A methionine on a loop of the target, a DUF1667 domain-containing protein from Bacillota, marks a site where nonpolar side chains from strands and loops lie among charged ones. The binder is a nanobody (VHH). All structures and binding outcomes described here are computed, and none has been measured.

Target sequence: MKLTCIVCPLGCDIEIEEDDGKILNISGYNCPRGKLFAQTEFFNPQRMVTTIVSLDGADHPYLPVISDGEVPKKKLKHCIELLKTTRVQAPVTMGDIVLENILDTGINIIAAKTATLEK

Starting nanobody: QVQLQESGGGLVQAGGSLRLSCAASGSISSLLIMGWYRQAPGKQRELVAHSTSNGTTKYADSVKGRFTISRDNAKNTVYLQMNSLKPEDTAVYYCNAKSLDGYDDLYQYWGQGTQVTVSS

Here is the predicted structure of the unmutated complex.
């Protein structure tokens, strides 16, 4: 896992060696606050959601979607499972909200591509 | 590749205003989300505001009502108007842009950061 530390002006490139949810080593920091920053990012990880949803009315059956912010990693699997059962009707424009406030995260899922209506 | 060019930071007295700009260039046709994050000394980076390509905006609670994000799609430029500035707004402000290629190729781009300092 690689991070850019922004706790101080140096902008250190931090590398976290990890195995199965444990930190094995943290390197590249130049101050104790850089180490703490890396530990915090590792234990409370956040992720963008990227996946597909079912698409009706277009010449292809799936629409790529992305979250408009990060969700806790622990919710990522549930977000993806919910989106597997989500359907979108063409036409849809890139950036349109597909699902609002996914799993009470305050994060919306938006269309990553425009899809036009076939016919 | 996308390059982000930030401008507009500086020193201002409390109650004052600044306007940040971030112009995107390069392979910009698929930029979905543009906005600003900030990081104060000793704190984690936080979202300040962002705008999606379809015009939806989101703000951190701490800046709501004082900051306004806007986007000029013709210039691929996003602006942050910061009014009623407080010493607590002192931070390095970073422009961020996101795009998705294919199903799961998320790309993020960051500006170099611009310092905003609010004196009391």
């Amino acid at each position: 896992m690689k991070l850019t530390c922004i706790v101080c002006p140096l902008g250190c490139d931090i590398e976290i060696e990890e195995d199965d949810g444990k930190i094995l080593n943290i390197s590249g920091y130049n101050c104790p606050r850089g180490k703490l920053f890396a530990q915090t990012e590792f234990f409370n990880p956040q992720r963008m959601v990227t996946t597909i949803v079912s698409l009706d009315g277009a010449d292809h059956p799936y629409l790529p979607v992305i979250s408009d912010g990060e969700v806790p990693k622990k919710k990522l699997k549930h977000c993806i499972e919910l989106l597997k059962t989500t359907r979108v009707q063409a036409p849809v424009t890139m950036g349109d909200i597909v699902l609002e406030n996914i799993l009470d995260t305050g994060i919306n899922i938006i269309a990553a591509k425009t899809a036009t209506l076939e016919k | 590749q996308v390059q982000l060019q930030e401008s507009g930071g500086g020193l201002v007295q409390a109650g004052g205003s600044l306007r940040l700009s971030c112009a995107a260039s390069g392979s910009i046709s698929s930029l979905l989300i543009m906005g600003w994050y900030r990081q104060a000394p000793g704190k984690q980076r936080e979202l300040v505001a962002h705008s999606t390509s379809n015009g939806t905006t989101k703000y951190a609670d701490s800046v709501k009502g004082r900051f306004t994000i806007s986007r000029d799609n013709a210039k691929n430029t996003v602006y942050l108007q910061m009014n009623s500035l407080k010493p607590e707004d002192t931070a390095v402000y970073y422009c961020n842009a996101k795009s998705l290629d294919g199903y799961d190729d998320l790309y993020q781009y960051w500006g170099q950061g611009t310092q905003v300092t609010v004196s009391s």

Residues are numbered sequentially along each chain, not by an antibody scheme. Each step modifies the parent, the best design up to that point.

## Step 1: N54G

Binder Asn54, in CDR2, rests against target Gly95 and hydrogen-bonds to Asp96. With glycine in its place, predicted binding is stronger, and the variant becomes the parent. Gly54 only grazes target Met94 and Gly95, so the gain may reflect an easier backbone turn that outweighs the lost hydrogen bond.

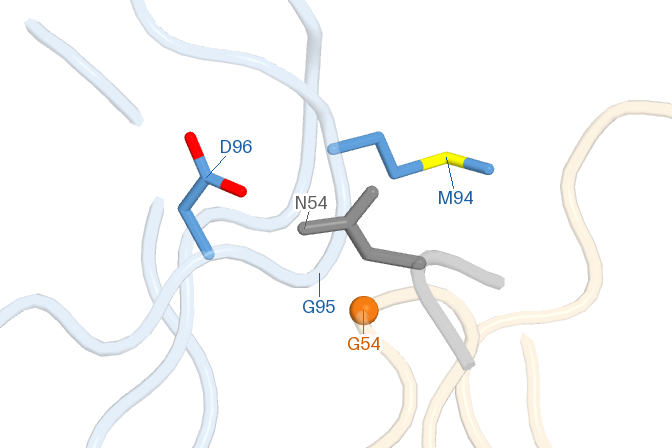
N54G beside target Met94, Gly95 and Asp96, with the old side chain in gray, the new residue in orange and the target in blue. Each close-up shows one of several predicted models, with close polar atoms joined by dashes; the text follows the consensus of the predictions, so the two can differ.

## Step 2: S30N/Y103H

Binder Ser30, in CDR1, brushes target Met94, while Tyr103, in CDR3, lies against target Ile52 and Pro64. The pair is predicted to be tolerated, without gain, and the parent stays. Asn30 remains marginal and His103 has no lasting contact, which suggests that the tyrosine's packing is dispensable.

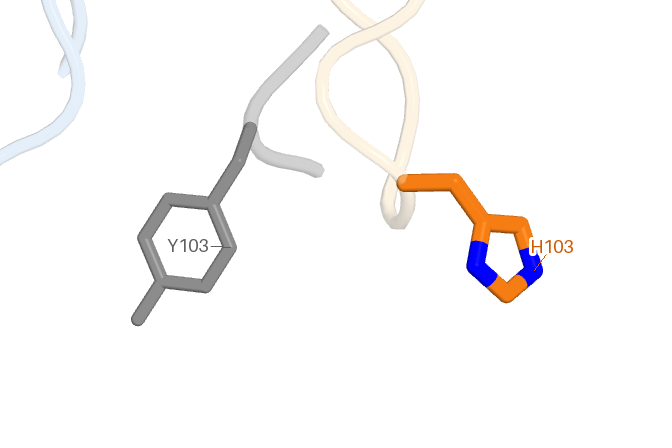
Y103H, with the parent superimposed on the new pose and no target residue near enough to draw.

## Step 3: L32M/L100Y

Binder Leu32, in CDR1, sits among target Ile66, Met94 and Ala112, and Leu100, in CDR3, meets target Thr50 and Ala112. Predicted affinity falls sharply, and both substitutions are dropped. The variant has no reliable pose. Either side chain may be too large for its space.

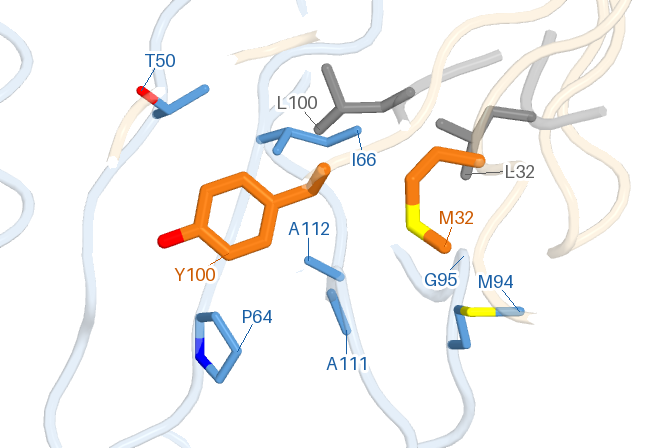
L32M/L100Y among target Thr50, Pro64, Ile66, Met94, Gly95, Ala111 and Ala112.

## Step 4: S29F

Binder Ser29, in CDR1, makes only glancing contact with target Met94. The phenylalanine variant is a poorer predicted binder and is set aside. It cannot be placed confidently on the target, perhaps because a bulky ring disturbs the shape of CDR1.

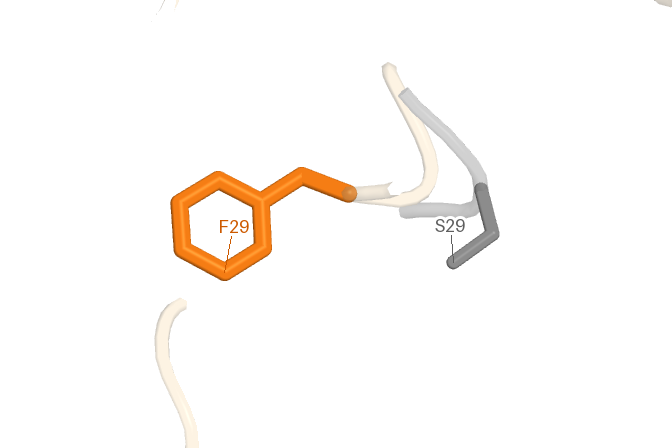
S29F, with no target residue close enough to show.

## Step 5: G54D/L106N

Binder Gly54 skims target Met94 and Gly95, and Leu106, in CDR3, leans on target Met48. Predicted binding is much weaker with the pair, so the parent stands. No dependable pose emerges. Aspartate could be repelled by target Asp96, and asparagine is a poor partner for methionine, but neither is tested alone.

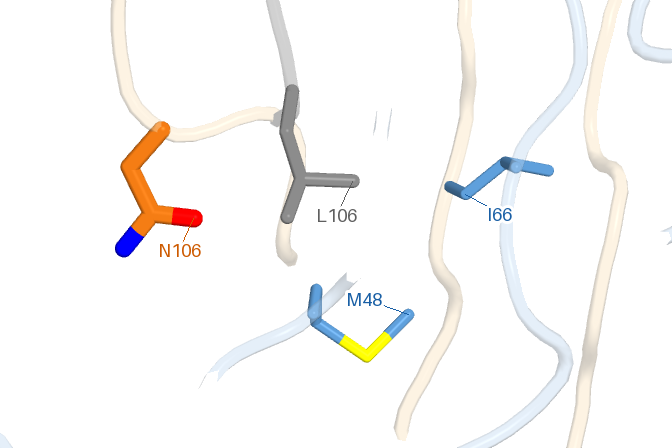
L106N near target Met48 and Ile66, with the variant superimposed on the parent's pose.

## Step 6: L32M

Methionine alone now replaces binder Leu32, which contacts target Ile66, Met94 and Ala112. The substitution is predicted to be damaging and is not kept. The pose is uncertain, but a long, flexible chain plausibly fits this patch less well than a branched one. The larger loss in step 3 suggests that L100Y adds its own penalty there.

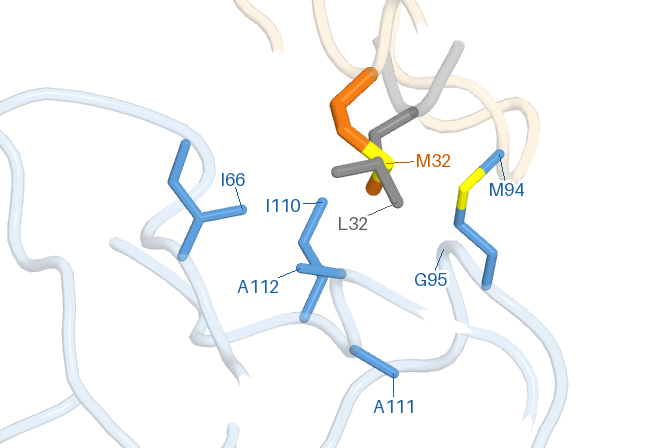
L32M among target Ile66, Met94, Gly95, Ile110, Ala111 and Ala112.

## Step 7: L32I/Y103H

Binder Leu32 occupies the patch of target Ile66, Met94 and Ala112, while Tyr103 covers target Ile52 and Pro64. Predicted affinity rises greatly, and both substitutions are carried forward.

Ile32 keeps the leucine's partners and adds target Ile110, whereas His103 makes no persistent contact. Elsewhere, binder Asp104 gains a salt bridge to target Lys113, and binder Leu100 leaves target Thr50. Since the Y103H pair in step 2 changes little, a better fit of the β-branched isoleucine is a reasonable inference, although L32I is never isolated and a shift in CDR3 may contribute.

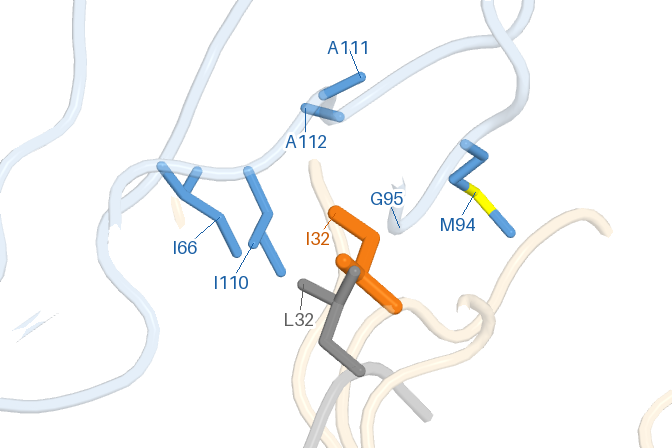
L32I among target Ile66, Met94, Gly95, Ile110, Ala111 and Ala112.

## Step 8: S30N

In the new parent, binder Ser30 still just reaches target Met94. Asparagine weakens predicted binding and is rejected. Asn30 is equally peripheral, while binder His50 and Leu100 gain packing against target Asp68 and Ile66, respectively. These contacts do not explain the loss.

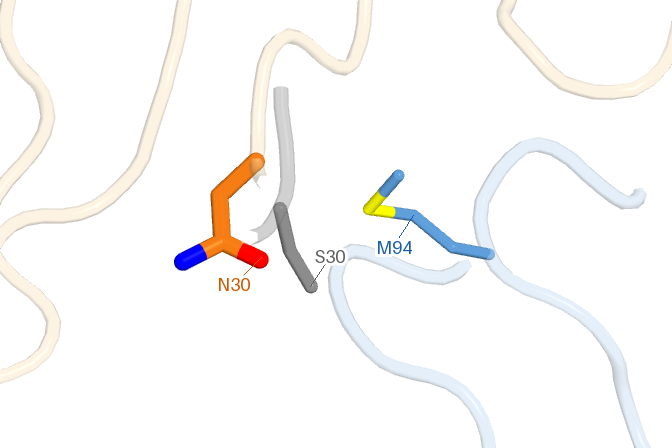
S30N beside target Met94.

## Step 9: T56A/L106Y

Binder Thr56, in CDR2, lightly touches target Ile97 and Asn108, and Leu106 rests on target Met48. The pair is predicted to be advantageous and joins the parent.

Ala56 settles against target Ile97, and Tyr106 spans target Met48 and Thr50. Binder His50 trades its hydrogen bond to the backbone of target Asp68 for one to the side chain, and also packs there. Binder Thr52 gains a hydrogen bond to the backbone of target Gly95, while Ile32 loses target Ile110. Alanine may let CDR2 sit closer and tyrosine may cover more surface, but their shares cannot be separated.

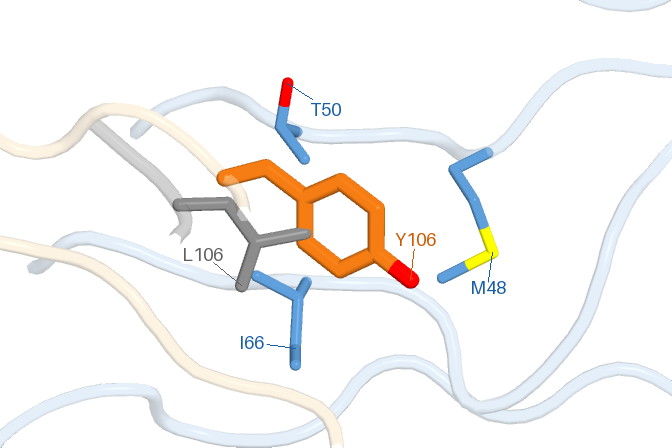
L106Y beside target Met48, Thr50 and Ile66.

## Step 10: S30N

Binder Ser30, at the fringe of target Met94, again becomes asparagine. Predicted affinity is essentially unchanged, and serine stays. Asn30 now packs against that methionine, so closer contact here apparently brings no benefit.

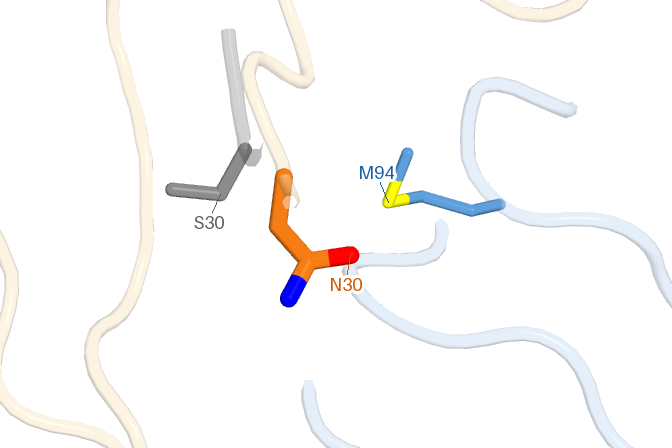
S30N next to target Met94.

## Step 11: G102E/D105I

Neither Gly102 nor Asp105, both in the binder's CDR3, touches the target consistently. Predicted binding holds about level, and the parent is retained. Glu102 only brushes target Lys113 and Ile105 finds no stable partner, probably leaving both charge changes largely exposed to solvent.

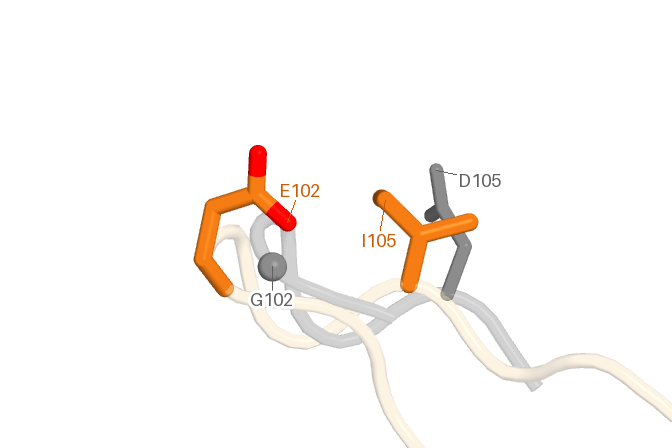
G102E/D105I, with no target residue within drawing range.

## Step 12: Y107L

Binder Tyr107, in CDR3, has no sustained contact with the target. Leucine is predicted to be tolerated but offers no advantage and is not adopted. It too stays off the interface, and new packing of binder Asp104 against target Pro64 seems to add little.

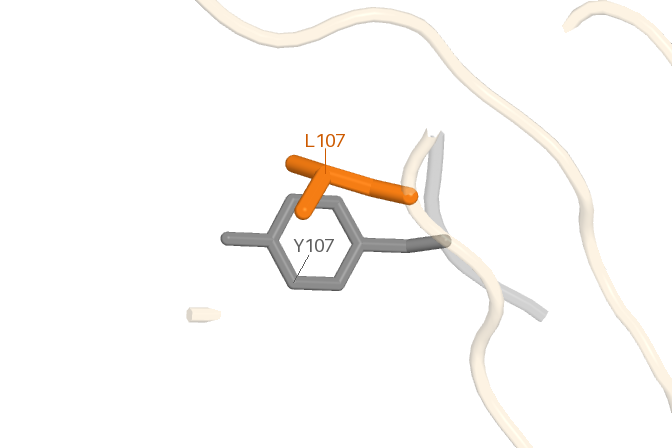
Y107L, with no target residue near enough to appear.

## Step 13: S29L/I33F

Binder Ser29 now lacks a regular target partner, whereas Ile33, also in CDR1, presses on target Ile66, Asp68 and Ile110. The variant is a far poorer predicted binder and is discarded.

Leu29 stays clear of the target and Phe33 keeps the isoleucine's partners. However, binder His50 loses its hydrogen bond to target Asp68, Asp104 exchanges its salt bridge for a backbone hydrogen bond with target Thr50, and Leu100 moves from target Ile66 to Pro64 as Tyr106 reaches Ile66. The larger ring may push the interface out of register, though Leu29 could also distort CDR1.

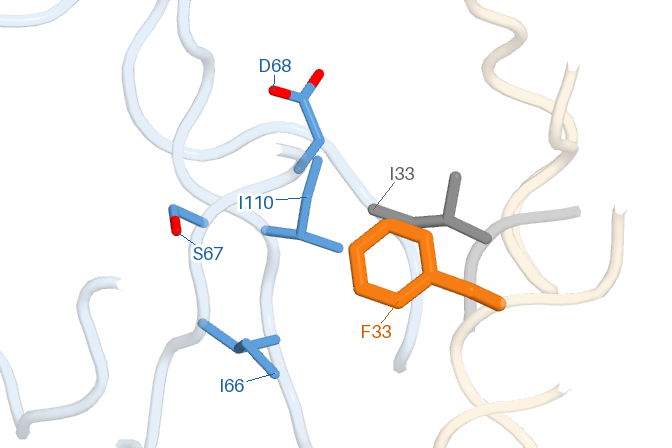
I33F among target Ile66, Ser67, Asp68 and Ile110.

## Step 14: L100F/Y106F

Binder Leu100 contacts target Ile66 and Ala112, and Tyr106 lies over target Met48 and Thr50. With phenylalanine at both positions, predicted affinity falls, and the parent remains. Phe106 preserves the tyrosine's contacts, but Phe100 swaps target Ile66 for Pro64, and the salt bridge to target Lys113 disappears. Bulk at position 100 may displace CDR3, although a cost from the missing hydroxyl is not excluded.

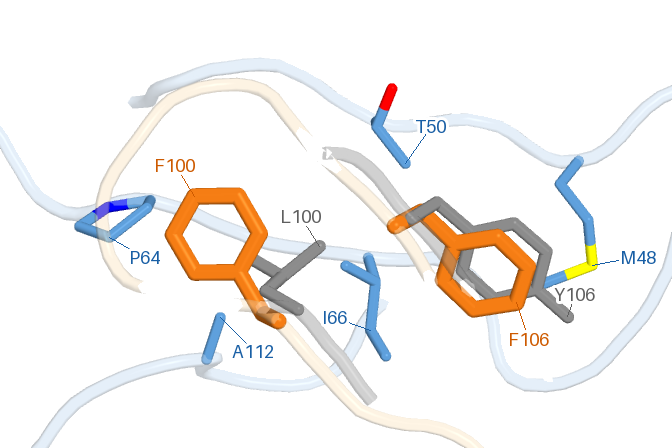
L100F/Y106F with target Met48, Thr50, Pro64, Ile66 and Ala112.

## Step 15: S29G/T52N

Binder Ser29 sits off the interface, while Thr52, in CDR2, packs against target Gly95 and Ile110 and hydrogen-bonds to the Gly95 backbone. The pair is predicted to be severely damaging and is dropped. No trustworthy pose results. Asparagine may fail to reproduce threonine's compact pairing of hydroxyl and methyl groups, or glycine may loosen CDR1.

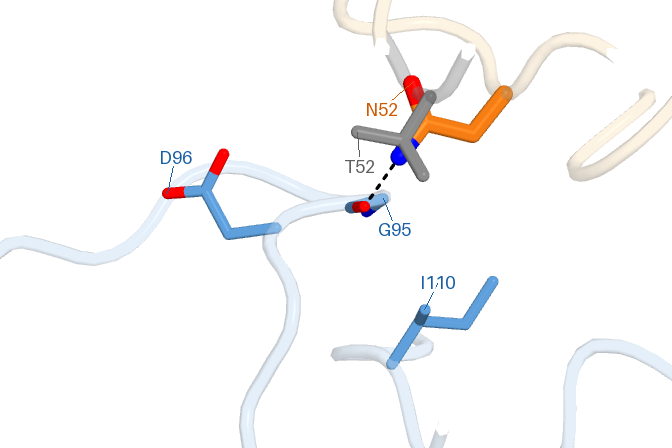
T52N beside target Gly95, Asp96 and Ile110.

## Step 16: D105I

Binder Asp105, which has no firm target contact, is now replaced alone. Predicted binding is about the same, and aspartate stays. Ile105 also leaves the target unengaged, consistent with a permissive position.

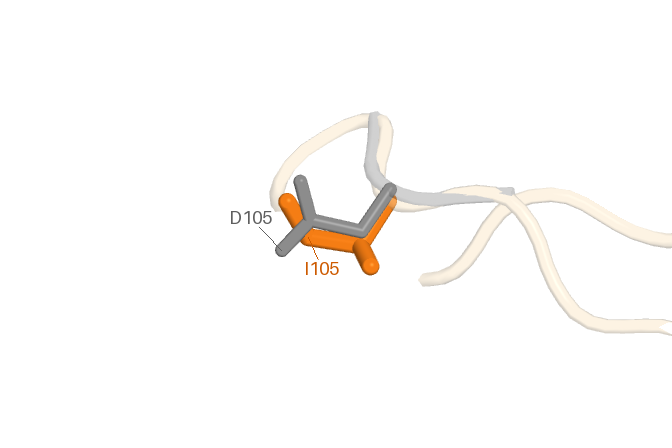
D105I, with no target residue close enough to draw.

## Step 17: S29G/I33P

Binder Ser29 has no steady partner, and Ile33 lies against target Ile66, Asp68 and Ile110. Predicted affinity falls steeply, leaving the parent in place. The model finds no convincing pose. Proline removes a backbone NH and could disrupt packing, but S29G, shared with step 15, may contribute to both losses.

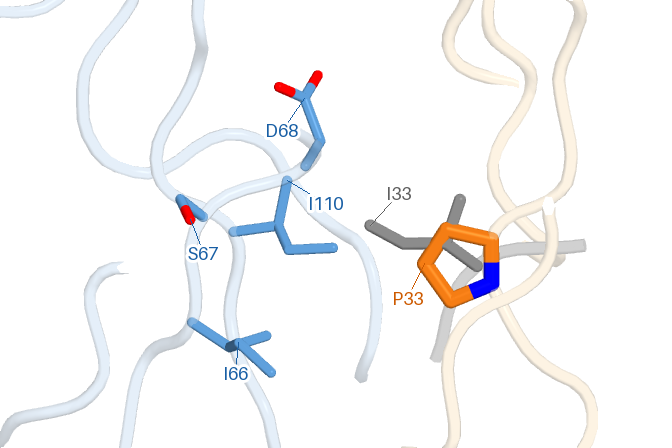
I33P among target Ile66, Ser67, Asp68 and Ile110.

## The resulting design

The best design is the variant from step 9, L32I/N54G/T56A/Y103H/L106Y. It is a far better predicted binder than the starting nanobody, and its interface is modelled with confidence.

Final nanobody: QVQLQESGGGLVQAGGSLRLSCAASGSISSLIIMGWYRQAPGKQRELVAHSTSGGATKYADSVKGRFTISRDNAKNTVYLQMNSLKPEDTAVYYCNAKSLDGHDDYYQYWGQGTQVTVSS

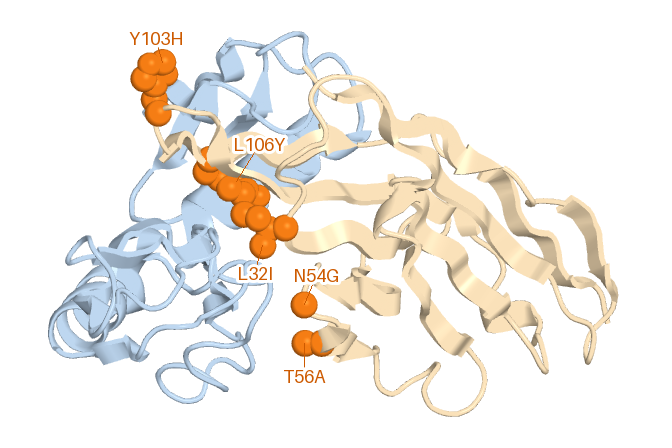
The final complex, with the target in pale blue, the binder in pale orange and side chains that differ from the start as orange spheres.

## What the predictions favor

The predictions favor branched aliphatic side chains at binder positions 32, 33 and 100, which together cover target Ile66, Met94, Ile110 and Ala112. Beside them, a large, mostly nonpolar residue such as binder Tyr106 suits target Met48 and Thr50.

In CDR2, they favor glycine at 54 and, alongside Tyr106, alanine at 56, with Thr52 and Ser53 hydrogen-bonding to the target backbone at Gly95 and Met94. Target Asp68 is met by binder His50 and Lys58, and target Lys113 by binder Asp104. Binder positions 102, 105 and 107 appear permissive, and 103 needs no direct contact.

Methionine at 32 and phenylalanine at 29 each weaken predicted binding, and asparagine at 30 never helps. On the evidence of paired substitutions only, the predictions also disfavor aromatic rings at 33 or 100, proline at 33, asparagine at 52 or 106, aspartate at 54, and glycine or leucine at 29.